The starting design was a nanobody modelled against a DUF3489 domain-containing protein from Roseobacteraceae. Every structure and outcome described here was predicted by computer, without experimental confirmation.

Target sequence: MTEQQSQPLKTDHAKPRPSKLAGRTKSGELCKLLSRRSGATVAQLQSKLDWQPHTIRAAISRLRKAGVTIDLDRSGRSPRYRIVSHGADQ

Starting nanobody: EVQLVESGGGTVQPGGSLRLSCEVSGTFVIRVLVGWDRQAPGKQRELVATIIGKNGILYADSVKGRFAISRDKDKNTVYLEMNNLKPEDTAVYYCDVIVRYPGDDDPDDSWGQGTQVTVSS

Here is the predicted structure of the unmutated complex.
């Protein structure tokens, strides 16, 4: 039920930043998507990364092996992966 | 707004060492990712080393064992120690950060202007 009408307060317009510095890596994009408060479904990850589901699961497994805590929330219609940030900086 | 101040690049001989620093400043945020990407001329941008969440650390295979990422938890500064540098490490290195402001669902990213690292004899 997210409204696009909720006015871009002043933070919303940097998102398609044309990076003169180069584009973001796919691994970085994965981490950004998993960093959303609600996380991301496999379908959302497929759409944004143009990856197959098995590639997504392998990348998530690699992150977990590197020490990243990633929850899988099955309470909704589709499972959602989310990076769990414990003890966030003040 | 998150601000990034990078330093530490330069020119060294093969086998040399450099230490990159990235100071991340701004209002209180939840830092999700902070680390370093690089891009050499004619190549795609690649992840070099990244701290993810509290304890996750990811390195590119090509730098594992030679580079070490760390952060000063009290000063919001991230370091990349680069040892045993090789000509193929020549690139512009970018500090990259992903944060989430309290109350926001979507994270935001920022990265710096980049700092040149050149490894040549």
């Amino acid at each position: 039920m997210t409204e696009q009408q909720s006015q871009p307060l002043k933070t919303d317009h940097a998102k398609p930043r044309p990076s003169k510095l180069a584009g973001r890596t796919k691994s970085g994009e994965l981490c950004k998507l998993l960093s959303r408060r609600s996380g991301a479904t496999v379908a959302q990850l497929q759409s944004k990364l143009d990856w197959q589901p098995h590639t997504i699961r392998a990348a998530i497994s690699r992150l977990r092996k590197a020490g990243v805590t990633i929850d899988l929330d099955r309470s909704g219609r589709s499972p959602r992966y989310r990076i769990v940030s414990h003890g966030a900086d003040q | 707004e998150v601000q990034l101040v990078e330093s530490g690049g330069g020119t060294v001989q093969p086998g040399g060492s450099l230490r990159l620093s990235c100071e991340v400043s701004g209002t209180f945020v939840i830092r999700v990712l902070v680390g370093w990407d690089r891009q050499a001329p004619g190549k795609q941008r690649e992840l070099v080393a990244t701290i993810i969440g509290k304890n996750g650390i990811l390195y590119a295979d090509s730098v594992k064992g030679r580079f070490a990422i760390s952060r000063d938890k009290d000063k919001n500064t991230v370091y990349l120690e680069m040892n045993n540098l090789k000509p193929e490490d020549t690139a512009v290195y970018y500090c990259d950060v992903i944060v989430r402001y309290p109350g926001d669902d979507d994270p935001d990213d920022s990265w710096g202007q980049g700092t040149q690292v050149t490894v040549s004899s």

Residues are numbered sequentially along each chain, and belong to the nanobody unless marked as the target's. Val32 and Leu33 of CDR1 rested on a target helix at Ser35 and Cys31. In CDR2, Ile52 lay against target Val68, and Ile57 made a backbone hydrogen bond with target Ala66. CDR3 covered a basic patch, where Ile98 and Pro107 packed against target Lys32, Asp106 formed a salt bridge with target Arg36, and Asp109 paired with target Arg24 and Lys32.

## Round 1: positions 32 and 104

With Val32Thr + Asp104Tyr, the modelled interface improved. Threonine kept valine's packing on target Ser35 and added a hydrogen bond, while position 104 still only grazed target Arg37. The pose shifted, bringing Asp96 into a salt bridge with target Arg24. Either edit could have been responsible, and both entered the parent sequence, the best design so far.

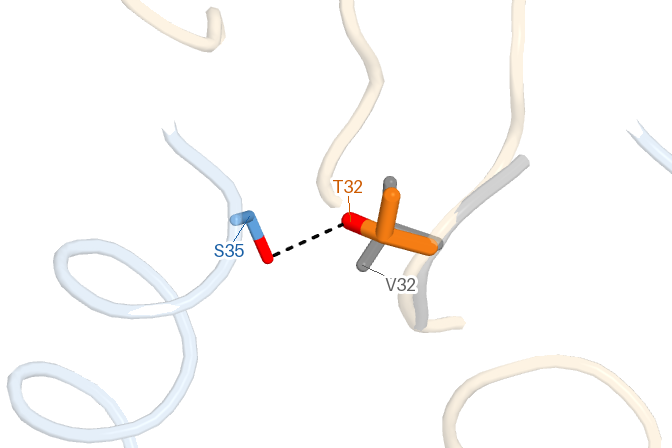
Val32Thr beside target Ser35, with the old side chain gray, the new one orange and the target blue. In every panel, a dashed line is a polar contact in that particular model; a bond that most other predictions lack is treated as absent in the text.

## Round 2: positions 53 and 109

Gly53Ala + Asp109Asn was expected to give a weaker binder. Position 53 remained marginal, but neutral asparagine replaced the salt bridges to target Arg24 and Lys32 with a hydrogen bond to the lysine. The missing charge was a plausible, unproven cause, and the parent sequence was retained.

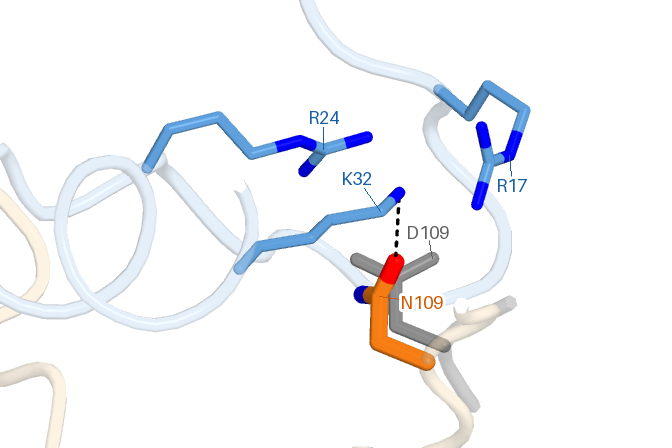
Asp109Asn with target Arg17, Arg24 and Lys32.

## Round 3: position 56

Gly56Tyr made the modelled interface deteriorate sharply, and was discarded. The glycine had skimmed target Ala66, Gly67 and Val68, whereas the variant could not be placed reliably. There may have been no room for a ring.

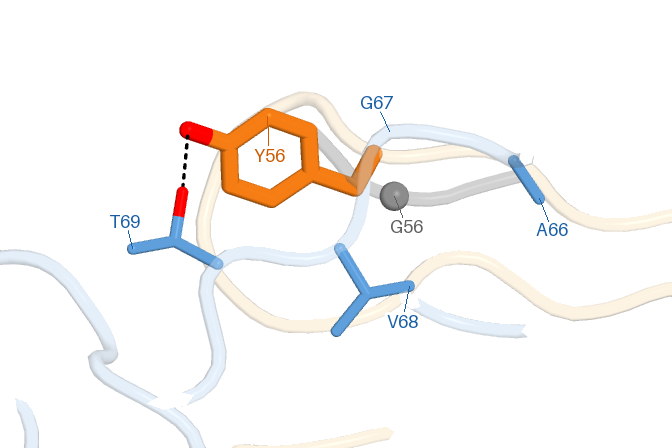
Gly56Tyr near target Ala66, Gly67, Val68 and Thr69.

## Round 4: positions 33 and 57

After Leu33Pro + Ile57Leu, the design was expected to bind more weakly, and was dropped. Leu57 preserved the backbone bond to target Ala66. Proline, however, gave up leucine's packing on target Cys31, and neighbouring Thr32 lost target Ser35, suggesting a disturbed CDR1.

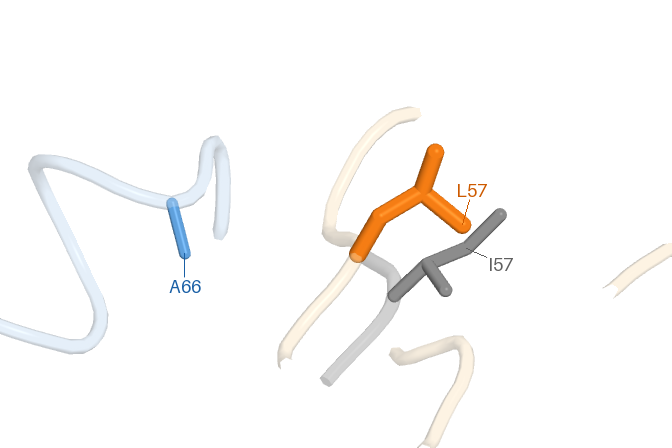
Ile57Leu beside target Ala66.

## Round 5: positions 33, 106 and 109

Leu33Val + Asp106Glu + Asp109Gly caused the modelled interface to deteriorate. Glu106 maintained the salt bridge to target Arg36, but the shorter Val33 scarcely reached target Cys31, and Gly109 could not pair with target Arg24 or Lys32. Either loss might have mattered, and no edit was kept.

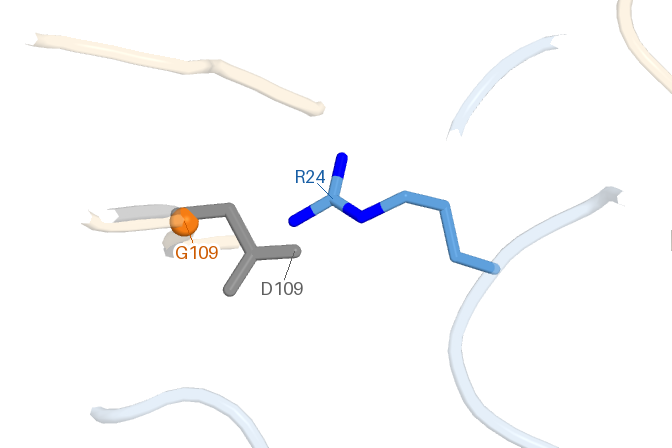
Asp109Gly near target Arg24, with the old binder laid onto the new pose.

## Round 6: positions 30, 97 and 109

Ile30Ser + Val97Leu + Asp109Gly yielded a weaker predicted binder. Positions 30 and 97 touched the target only lightly before and after, while the salt bridges from 109 disappeared. In a shifted pose, Thr32 left target Ser35 and Ile52 left target Ile83. New packing by Val99 apparently did not compensate, and the parent sequence stood.

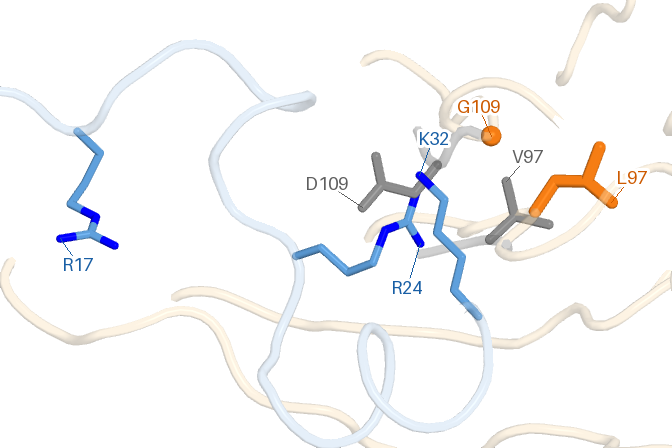
Asp109Gly and Val97Leu with target Arg17, Arg24 and Lys32.

## Round 7: positions 55, 105 and 107

With Asn55Tyr + Asp105Ala + Pro107Ile, the modelled interface deteriorated severely, leaving no dependable pose. Asn55 had been peripheral, but Asp105 had made polar bonds with target Arg36, Arg37 and Ser38, and Pro107 had nestled against target Lys32, Ser35 and Arg36. Disruption of this CDR3 segment was a likely explanation, and the variant was rejected.

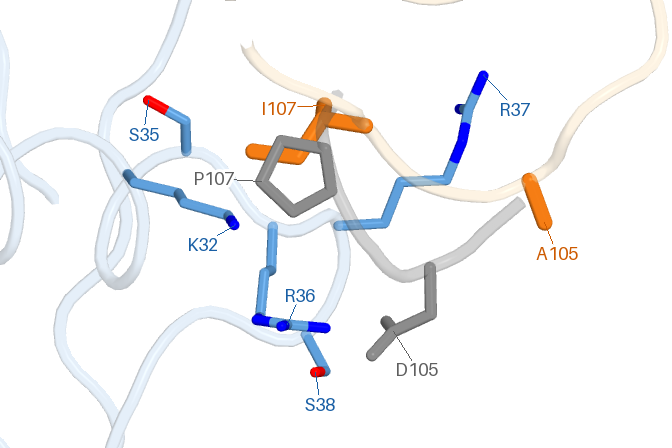
Pro107Ile and Asp105Ala with target Lys32, Ser35, Arg36, Arg37 and Ser38.

## Round 8: position 107

Pro107Ala left the modelled interface about as good as before. Alanine held on to target Ser35 but lost proline's packing on target Lys32 and Arg36, which seemed dispensable in this setting. The parent sequence kept proline.

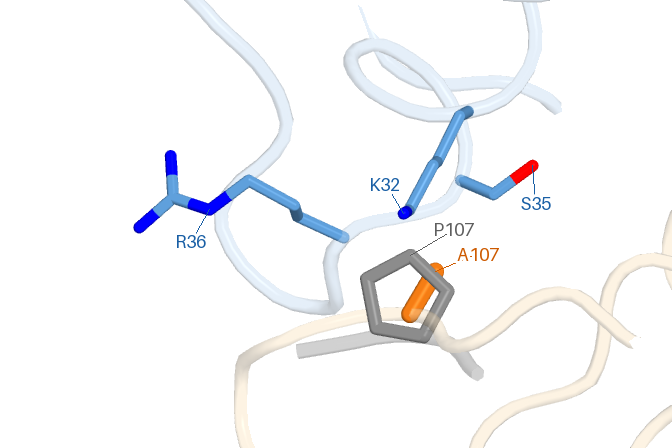
Pro107Ala against target Lys32, Ser35 and Arg36.

## Round 9: positions 30, 32 and 52

The Ile30Leu + Thr32Ile + Ile52Pro variant was expected to be a weaker binder. Leu30 made no lasting contact, and Ile32 packed on target Ser35 without threonine's hydrogen bond. Pro52 kept target Val68 but exchanged target Ile83 for Cys31 as the pose moved. Despite new contacts from Lys54 and Asn55, the variant was set aside.

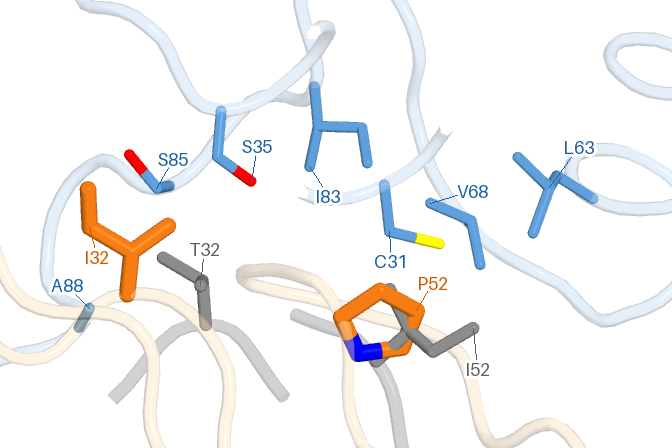
Ile52Pro and Thr32Ile among target residues including Cys31, Ser35, Val68 and Ile83.

## Round 10: position 31

Arg31Pro improved the modelled interface and was carried forward. Arginine had made no steady contact, and proline only brushed target Ser85 and His86. The pose shifted, though, so that Ile30 and Lys54 packed on target His86, and Thr32 moved from target Ser35 to Ile83. Proline probably acted indirectly, by shaping CDR1 or by removing a positive charge near a basic target.

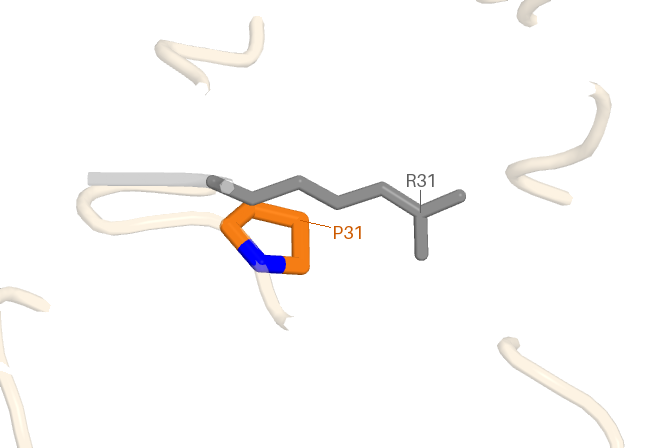
Arg31Pro, with no target residue close enough to be drawn.

## Round 11: position 107

In the new parent sequence, Pro107Ala was expected to weaken binding. Packing on target Lys32 and Arg36 was lost as before, but now Arg100 also lost its contact with target Ser35 and its hydrogen bond to the backbone of target Ile83. Proline, which stayed, may have supported this arrangement of CDR3.

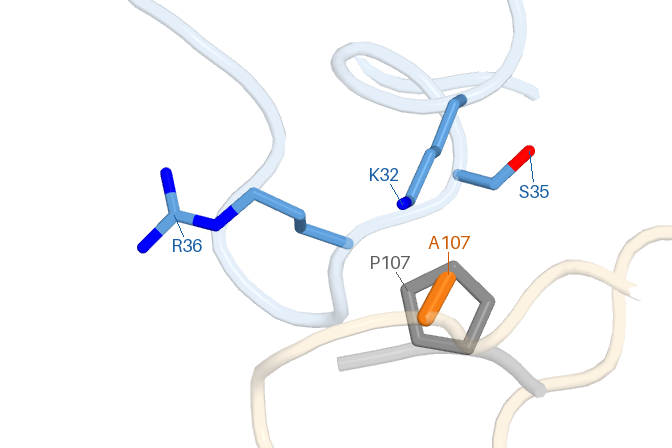
Pro107Ala beside target Lys32, Ser35 and Arg36.

## Round 12: positions 30 and 32

The modelled interface deteriorated with Ile30Arg + Thr32Glu, and neither was adopted. Arg30 lost isoleucine's packing on target His86, and Glu32 hydrogen-bonded to target Ser85 but left Ile83. Long, charged side chains may have fitted this surface less snugly.

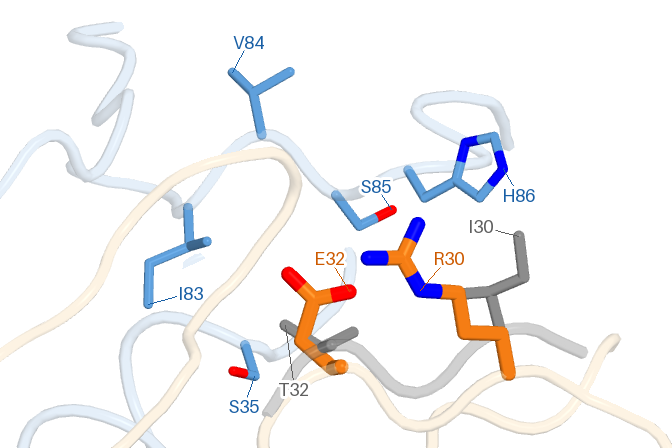
Thr32Glu and Ile30Arg with target Ser35, Ile83, Val84, Ser85 and His86.

## Round 13: positions 98 and 102

Ile98Ala + Pro102Thr was expected to make a much weaker binder, and was abandoned. Ile98 had packed on target Lys32 and Pro102 had grazed target Arg37, but neither replacement held a contact. The pose shifted, and CDR1 lost its packing on target Ile83, Ser85 and His86. Lost hydrophobic bulk or a looser CDR3 could each have contributed.

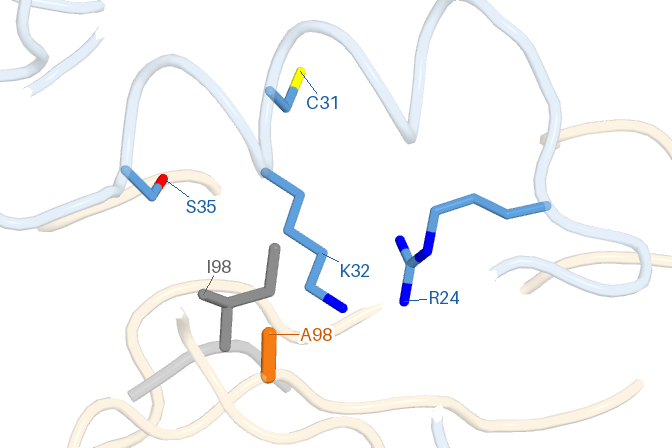
Ile98Ala with target Arg24, Cys31, Lys32 and Ser35.

## Round 14: position 30

Ile30Thr made no appreciable difference to predicted binding. Threonine, branched like isoleucine, still packed on target His86, so a smaller, more polar residue appeared to suffice. The parent sequence was unchanged.

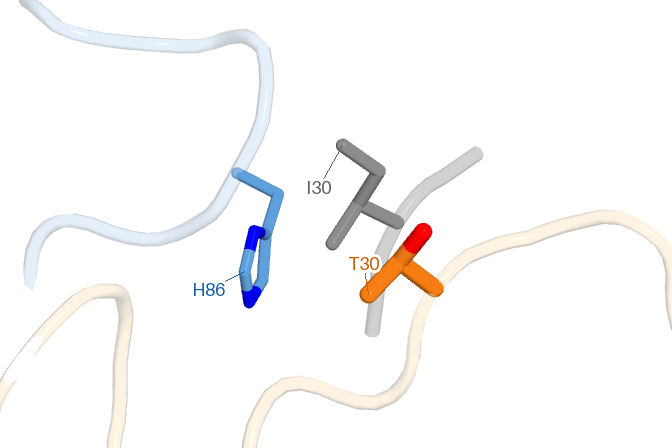
Ile30Thr against target His86.

## Round 15: positions 54, 101 and 107

With Lys54Ala + Tyr101Trp + Pro107Ala, the modelled interface held roughly level. Ala54 lost lysine's packing on target Ser85 and His86, Ala107 retained only target Ser35, and Trp101 preserved tyrosine's backbone hydrogen bond to target Arg37. The edits were not carried forward.

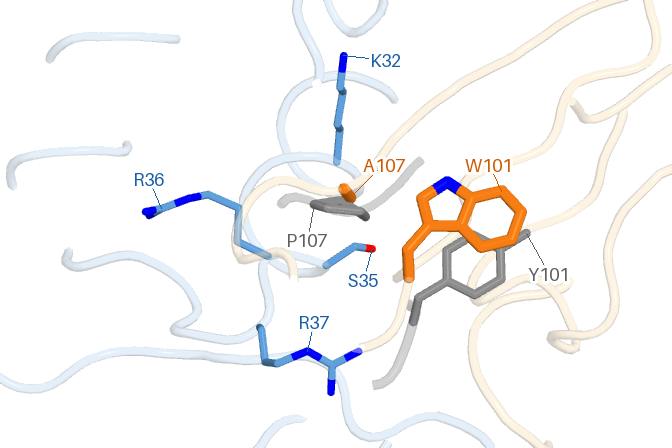
Pro107Ala and Tyr101Trp with target Lys32, Ser35, Arg36 and Arg37.

## Round 16: positions 54 and 107

Lys54Ala + Pro107Ala was expected to be a weaker binder than the parent sequence, which remained in place. The alanines shed the same packing as in round 15, but here Arg100 also lost target Ser35 and Ile83. Since the two variants differed only at 101, tryptophan appeared to offset the alanines, perhaps by steadying its neighbour Arg100.

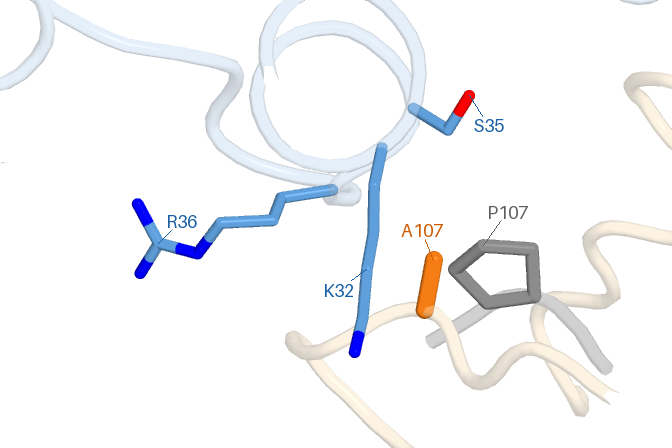
Pro107Ala near target Lys32, Ser35 and Arg36.

## Round 17: positions 101, 108 and 109

Tyr101Trp + Asp108Tyr + Asp109Gly improved the modelled interface, and the variant became the parent sequence. Trp101 kept its backbone bond to target Arg37 and added packing on target Lys15. Tyr108 lay against target Pro16, where aspartate had found no steady partner. Gly109 gave up the salt bridges to target Arg24 and Lys32, as in rounds 5 and 6. Here, aromatic packing on the target's N-terminal loop may have outweighed that loss, or glycine may have freed CDR3 to reach it.

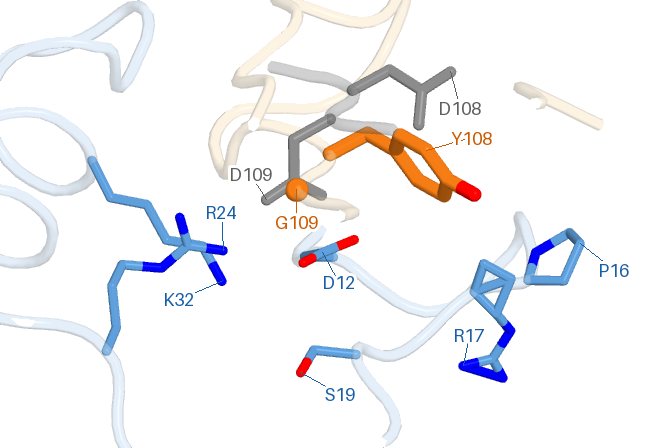
Asp109Gly and Asp108Tyr with target residues including Pro16, Ser19, Arg24 and Lys32.

## Round 18: position 56

Gly56Asn gave a far weaker predicted binder and was discarded. No credible pose replaced the one in which glycine lay beside target Ala66, Gly67 and Val68. As tyrosine had done likewise, the site probably needed glycine's minimal size or unusual backbone angles.

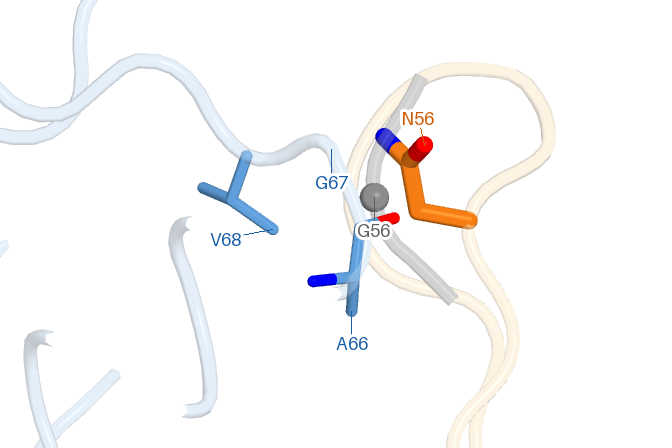
Gly56Asn near target Ala66, Gly67 and Val68.

## Round 19: positions 32, 104 and 109

Following Thr32Ile + Tyr104Asp + Gly109Asp, the modelled interface deteriorated. Asp109 recovered its salt bridges, but Ile32 lost target Ile83, and Asp104 lacked tyrosine's packing on target Lys10 and backbone bond to target Arg37. The pose shifted, bringing Arg100 close to the like-charged target Arg37. Restoring the salt bridges was evidently not enough in this combination, and the parent sequence was kept.

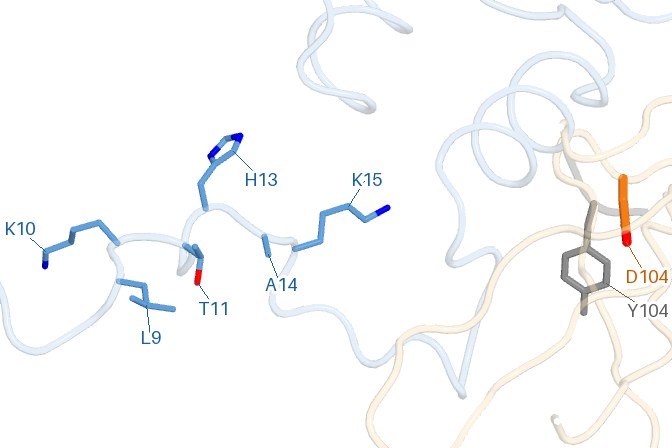
Tyr104Asp beside target Leu9, Lys10, Thr11, His13, Ala14 and Lys15.

## What the target wants from a binder

The best design came from round 17 and carried Arg31Pro + Val32Thr + Tyr101Trp + Asp104Tyr + Asp108Tyr + Asp109Gly. It was expected to be a much stronger binder than the starting nanobody, and its interface was modelled with confidence.

Final nanobody: EVQLVESGGGTVQPGGSLRLSCEVSGTFVIPTLVGWDRQAPGKQRELVATIIGKNGILYADSVKGRFAISRDKDKNTVYLEMNNLKPEDTAVYYCDVIVRWPGYDDPYGSWGQGTQVTVSS

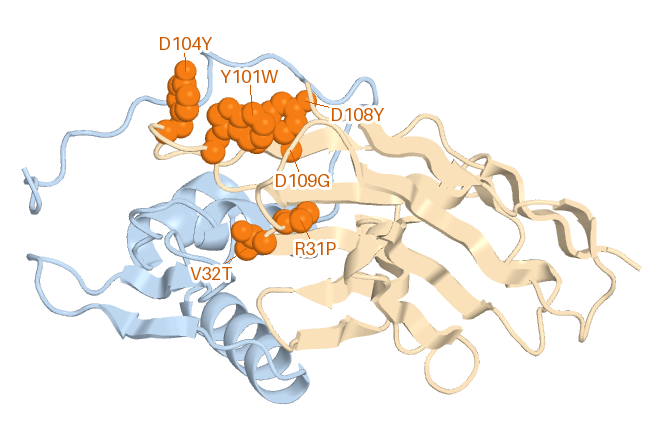
The final complex, with the target pale blue, the binder pale orange and side chains that differ from the start as orange spheres.

The predictions favored a hydrophobic core of Leu33, Ile52 and Ile98 around target Cys31, with Pro107 on the same helix. In CDR1, they favored proline at 31, threonine at 32 against target Ser35, Ile83 and Ser85, and isoleucine or threonine at 30 against target His86.

In CDR3, the preferred design paired Asp96 with target Arg24, and Asp105 and Asp106 with target Arg36, while aromatic rings at 101, 104 and 108 lay on target Lys15, Lys10 and Pro16. Even on this basic surface, more acid was not always favored, and losing Asp109 was accommodated only alongside Trp101 and Tyr108.

The clearest thing to avoid was replacing Gly56. The predictions also went against shortening Leu33 or Ile98, removing the Asp105 carboxylate, and placing long charged residues at 30 and 32, although those edits were only tried in combination with others.